Interviewer: The target is an HPt domain-containing protein from Cyanophyceae: MIEDEELRSLYKIAGEEHLQNLEAGLLHLEKDPHDLQRLQEVLREAHTLKGDSRMLGVNDVEALTHQIEHILGQLKEDDTVLQNGMSDRLYQGLDAIRQLVKEAIMALKTR

The starting antibody Fv, numbered sequentially along each chain, is: VH: EVQLVESGGGLVQPGGSLRLSCAASGFTLSDHHMVWVRQAPGKGLEWVAFILISLSITYYADTMKGRFTISRDNSKNTLYLQMNSLRAEDTAVYYCTRAYVDEDEEEVWGQGTLVTVSS VL: DIQMTQSPSSLSASVGDRVTITCSASSSGDYLYWYQQKPGKSPKPWIYRASNLASGVPSRFSGSGSGTDFTLTISSLQPEDFATYYCQHGVLTPLTFGQGTKVEIK

How does it sit?

Designer: Structures and outcomes here are all computed, not measured. The Fv lies on a largely helical surface. VH CDR2 covers target L7, L10, M55 and L56, while VH D31 pairs with target R44. VL meets the target around R54, N59 and E62. The start is our first reference, meaning the best design so far.

Interviewer: Suppose the reference acquires VH E103→D. Which way does binding move?

Designer: Probably nowhere; the prediction stays flat. Neither acid touches the target steadily, which may explain the indifference.

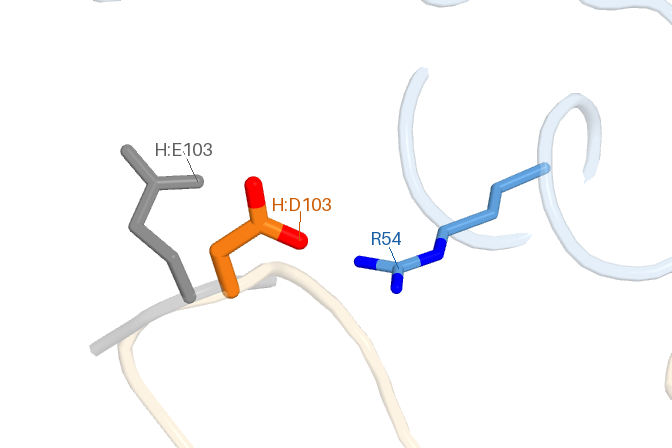
VH E103→D near target R54, with the old side chain gray, the new one orange and the target blue. Here and below, any dashes link polar atoms that lie close in one sampled model; the text follows the consensus of the predictions, so the two can differ.

Interviewer: Are VH H33→N and VL Y31→R bad news for binding?

Designer: No, they are predicted to be very good news, and become the reference. VH N33 keeps histidine's hydrogen bond to the target G51 backbone. VL Y31 lay against target R54; arginine stays there despite the like charge, hydrogen-bonds to target N59 and takes over the salt bridge to target E62 from VL R49. Those polar links plausibly help, though the replacements share credit.

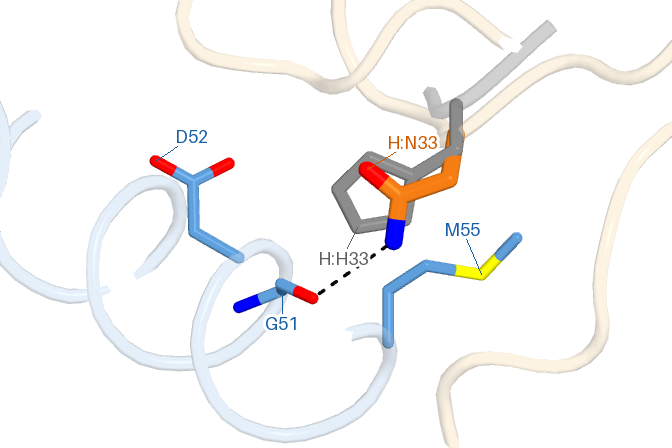
VH H33→N beside target G51, D52 and M55.

Interviewer: I need something at least as good as the reference. Does VL R31→Q clear that bar?

Designer: No, it falls short in the prediction. Glutamine keeps the hydrogen bond to target N59 but, being neutral, cannot form the E62 salt bridge, a likely cost here.

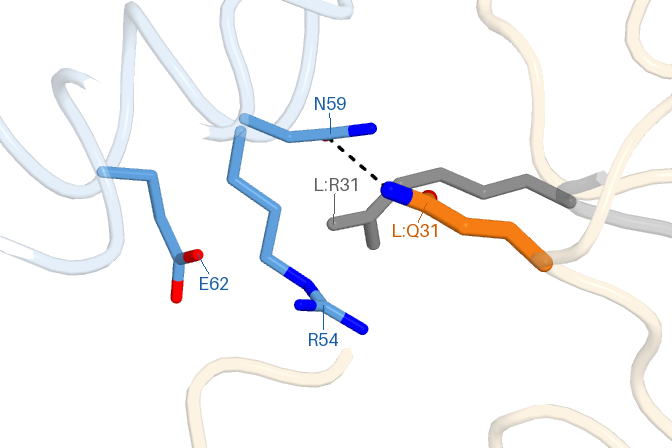
VL R31→Q with target R54, N59 and E62.

Interviewer: Where would VL R31→Y with VL L92→G take binding?

Designer: Most likely nowhere. Tyrosine rests against target N59 and E62 without arginine's polar bonds. Glycine gives up leucine's packing on target M55, while VH F50 shifts from target L7 to L56. Losses and gains may cancel.

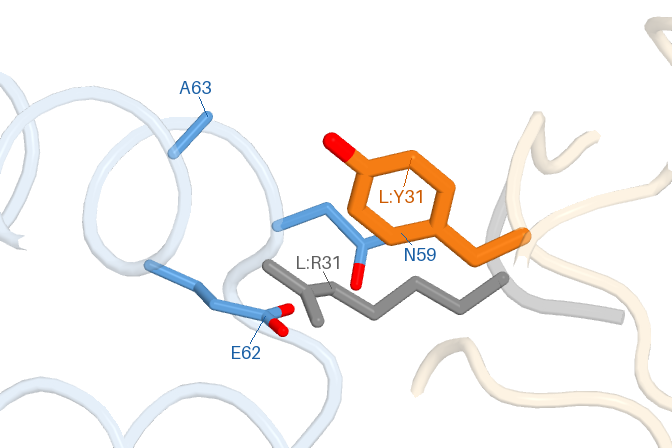
VL R31→Y near target N59 and E62, with the old binder laid onto the new pose.

Interviewer: Do VH L52→F and VH I57→K spell trouble?

Designer: Yes, predicted binding drops. Phenylalanine reaches target L7 but leaves D52 and M55; lysine keeps target L10 but loses A14 and D52. Backbone hydrogen bonds from the loop to target D52 also go, suggesting a poorer fit.

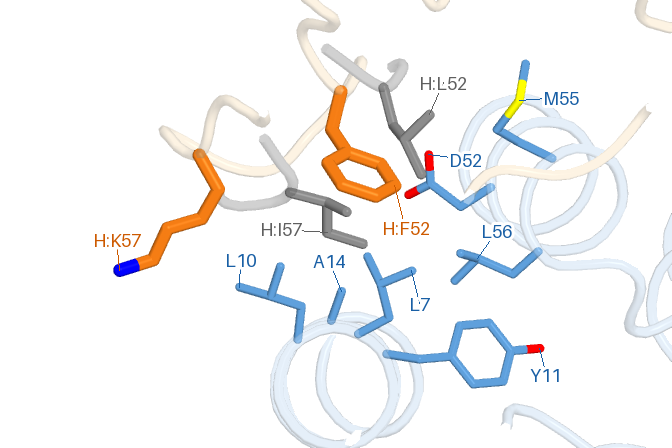
VH L52→F and I57→K among target L7, L10, A14, D52, M55 and L56.

Interviewer: Does VH H32→Y with VL L92→G meet the reference's standard?

Designer: Yes, it surpasses it in the prediction and becomes the reference. VL G92 trades packing on target M55 for a backbone hydrogen bond with L56, which VH F50 now touches too. Removing the side chain may allow a closer approach. VH 32 has no steady contact either way, so its share is unclear.

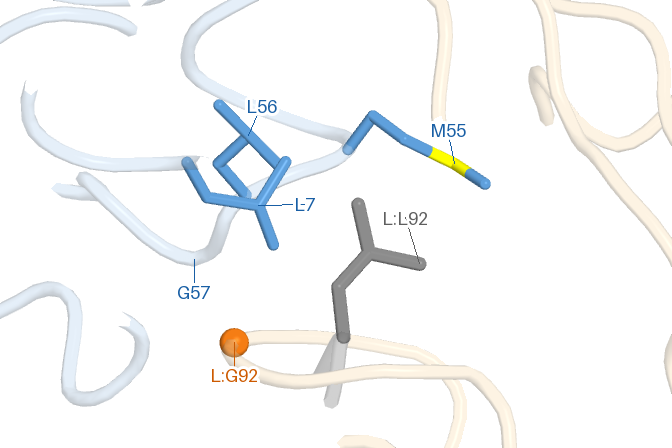
VL L92→G beside target M55, L56 and G57.

Interviewer: If this reference gains VH S54→W and VL P94→K, where does binding go?

Designer: Sharply downward, most likely. Serine hydrogen-bonds to target H18 and D52; tryptophan abandons both to lie on I13 and A14. That polar spot seems to suit a small hydroxyl, though VL 94, without steady contact before or after, could matter indirectly.

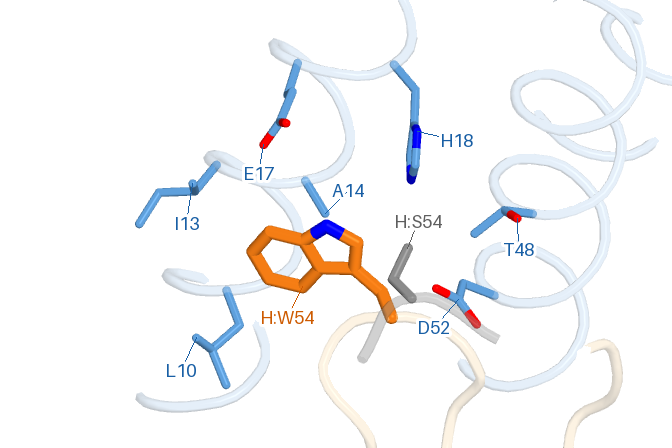
VH S54→W near target I13, A14, H18 and D52.

Interviewer: Is VL G92→S bad news?

Designer: Neither good nor bad, as modelled. Serine only grazes target L56, so glycine's backbone hydrogen bond appears dispensable.

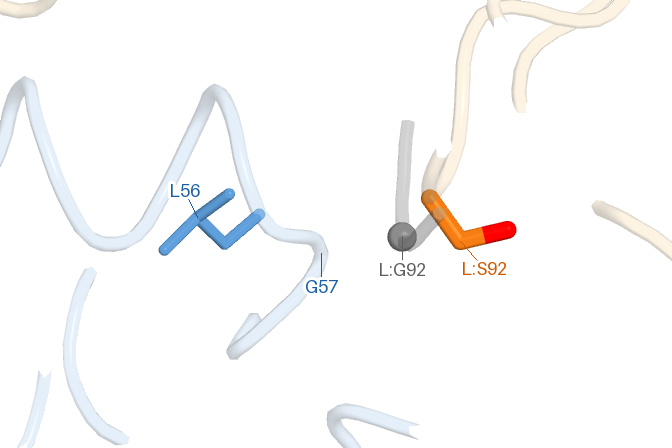
VL G92→S beside target L56 and G57.

Interviewer: Does VL R31→Y with VL V91→L clear the bar?

Designer: No, it is predicted to fall short. Leucine sits on target G57 as valine did. Tyrosine rests on target N59 without hydrogen bonding, and VL R49 recovers the E62 bridge. Tyrosine was tolerated earlier in another combination, so blame is uncertain.

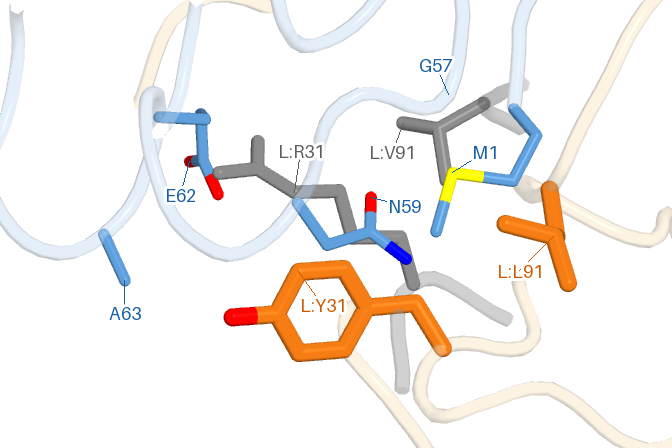
VL R31→Y and V91→L near target G57, N59 and E62, with the old binder laid onto the new pose.

Interviewer: Imagine VH I53→N with VH Y59→I. Which direction?

Designer: Far downward, the predictions say. Asparagine hydrogen-bonds to target T48 but loses the H47 packing and the backbone bond to D52. Isoleucine at VH 59 keeps target L7 but loses E6 and tyrosine's hydrogen bond to D4. Both positions cover less, and either could be responsible.

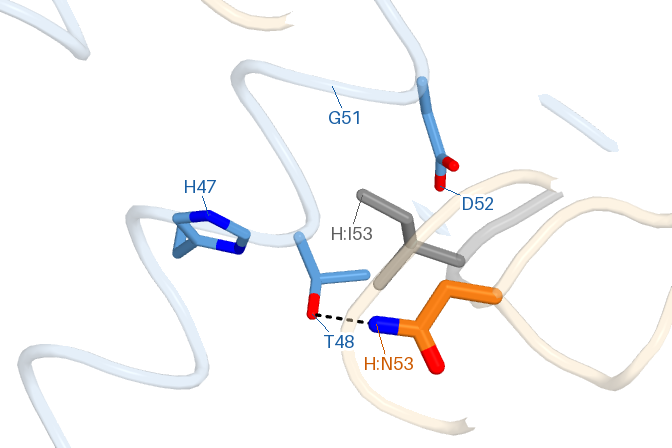
VH I53→N beside target H47, T48 and D52.

Interviewer: Are VH S30→W and VH N33→F harmful?

Designer: Yes, severely, in the model. Tryptophan keeps the backbone bond to target R44 and adds packing. Phenylalanine still touches target M55 but cannot hydrogen-bond to the G51 backbone as histidine and asparagine do, making it the likelier culprit.

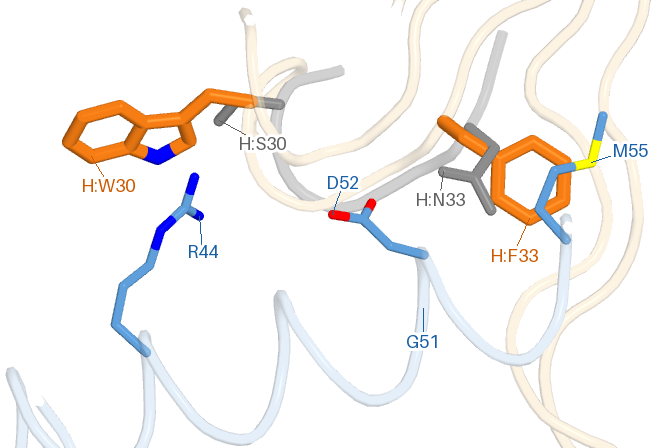
VH S30→W and N33→F with target R44, G51 and M55.

Interviewer: Can VH L52→R with VH Y100→Q match the reference?

Designer: No, it is predicted to fall far short. Leucine lay against target D52, M55 and L56, and tyrosine against R54. The variant has no reliable placement, so new contacts cannot be read. Burying a charge in that greasy patch is one possible cause.

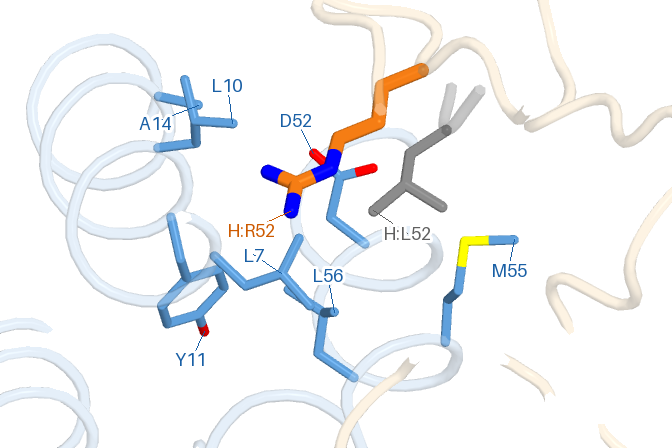
VH L52→R near target D52, M55 and L56.

Interviewer: Which way would VH S30→D and VH I57→L push binding?

Designer: Downward, most likely. Aspartate preserves the backbone bond to target R44. Leucine, like lysine earlier, keeps target L10 but loses A14 and D52, hinting that isoleucine's shape matters.

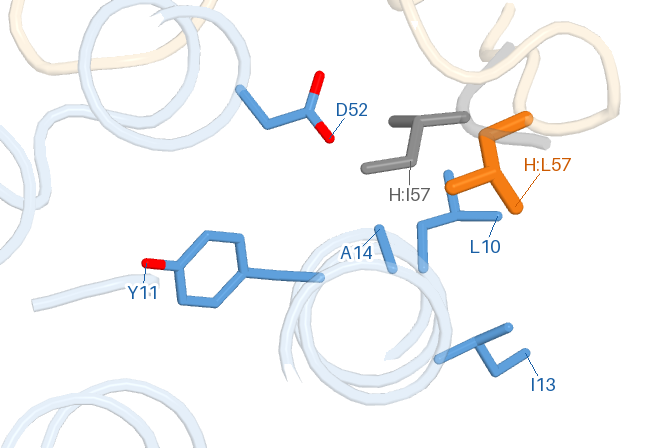
VH I57→L beside target L10, A14 and D52.

Interviewer: Are VH F50→I and VL R31→K bad news?

Designer: Yes, predicted binding weakens. Isoleucine retains target M55 but not the ring's reach to L7 and L56. Lysine keeps the bridge to target E62 without the N59 hydrogen bond. Either loss could count.

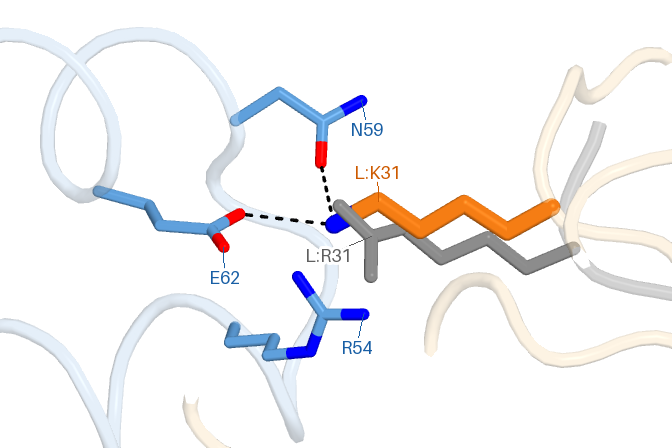
VL R31→K with target R54, N59 and E62.

Interviewer: Is VH L55→P at least as good as the reference?

Designer: Yes, it is predicted to be better, and becomes the reference. Neither residue contacts the target steadily, but VH I53 gains packing on target G51. Proline restricts the backbone and may steady the loop; the contacts alone cannot establish that.

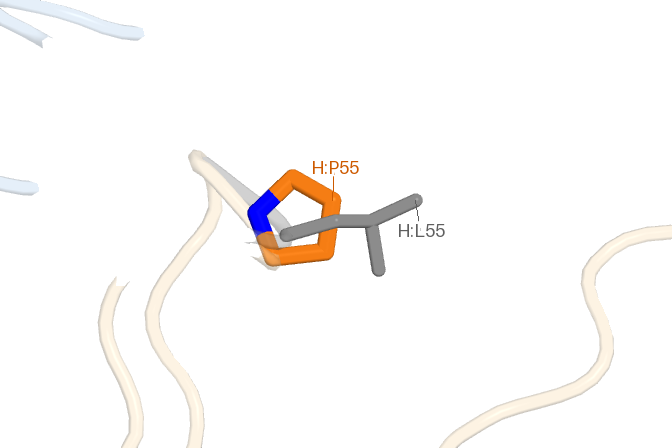
VH L55→P, with no target residue close enough to draw.

Interviewer: Give the reference VL T93→D and VL L95→S. Where does binding move?

Designer: Probably nowhere. Aspartate trades packing on target L7 for a hydrogen bond to the D4 backbone, but approaches the like-charged E3. Serine loses leucine's contact with target M55. The changes may offset each other.

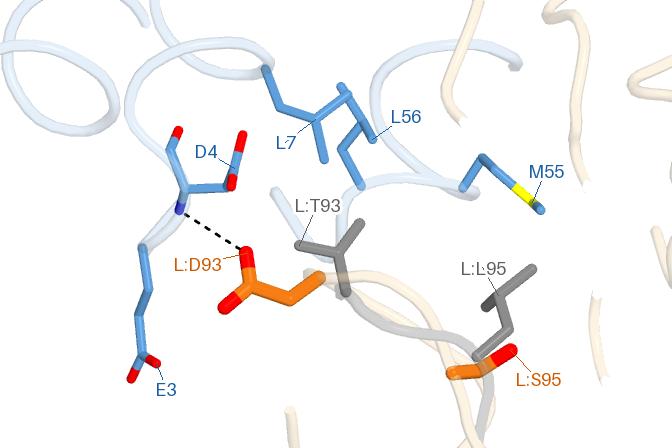
VL T93→D and L95→S near target E3, D4, L7 and M55.

Interviewer: Do VL D30→R and VL R31→Q hurt?

Designer: They are modelled as neutral. VL 30 goes from brushing target N59 to brushing E3, and glutamine loses the bonds to N59 and E62. Glutamine alone hurt earlier, and these contacts don't explain the difference.

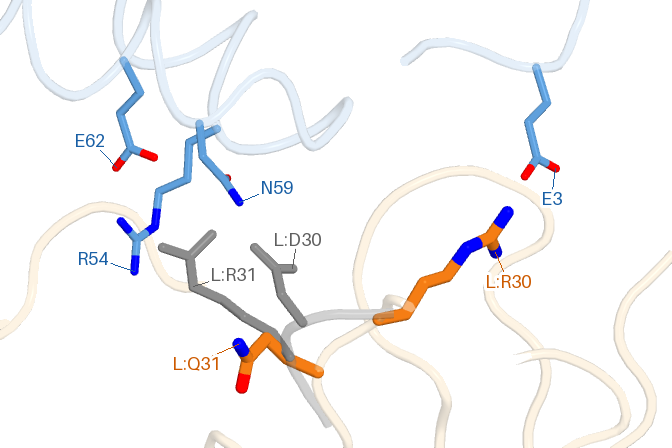
VL D30→R and R31→Q near target E3, N59 and E62.

Interviewer: Does VH L52→M with VH S56→R reach the bar?

Designer: No, the prediction falls short. Methionine keeps leucine's partners. Where serine skimmed the target, arginine lies on I13 and A14 and pairs with E17, while VH F50 loses target L56. An added salt bridge guarantees nothing, and the cause is unclear.

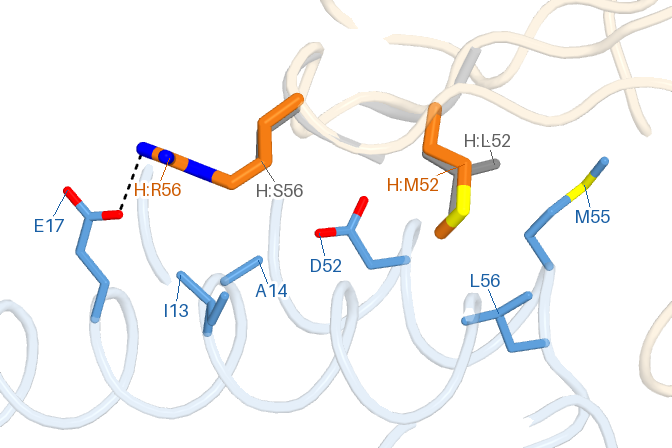
VH L52→M and S56→R with target I13, A14, E17, M55 and L56.

Interviewer: Which design is best overall?

Designer: The one carrying VH H32→Y, H33→N and L55→P with VL Y31→R and L92→G, predicted with a confident interface to bind far better than the start: VH: EVQLVESGGGLVQPGGSLRLSCAASGFTLSDYNMVWVRQAPGKGLEWVAFILISPSITYYADTMKGRFTISRDNSKNTLYLQMNSLRAEDTAVYYCTRAYVDEDEEEVWGQGTLVTVSS VL: DIQMTQSPSSLSASVGDRVTITCSASSSGDRLYWYQQKPGKSPKPWIYRASNLASGVPSRFSGSGSGTDFTLTISSLQPEDFATYYCQHGVGTPLTFGQGTKVEIK

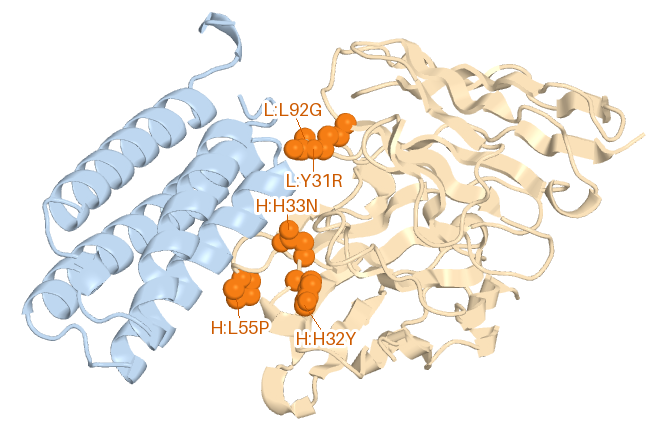
The final complex, with the target pale blue, the binder pale orange and changed side chains as orange spheres.

Interviewer: What does this target want from a binder?

Designer: The predictions favor hydrophobic VH F50, L52 and I57 over target L7, L10, A14, M55 and L56, with VH I53 against target H47 and T48. Around them they favor matched polar groups: VH N33 for the target's G51 backbone, VH S54 for H18 and D52, VH Y59 for D4, and VH D31 for R44. VL R31 suits target N59 and E62, although some combinations manage without it. Proline at VH 55 is favored, and VL 92 accepts glycine or serine.

They argue against reshaping or charging the hydrophobic core and against large aromatics at VH 33 or 54, though that evidence comes from paired replacements.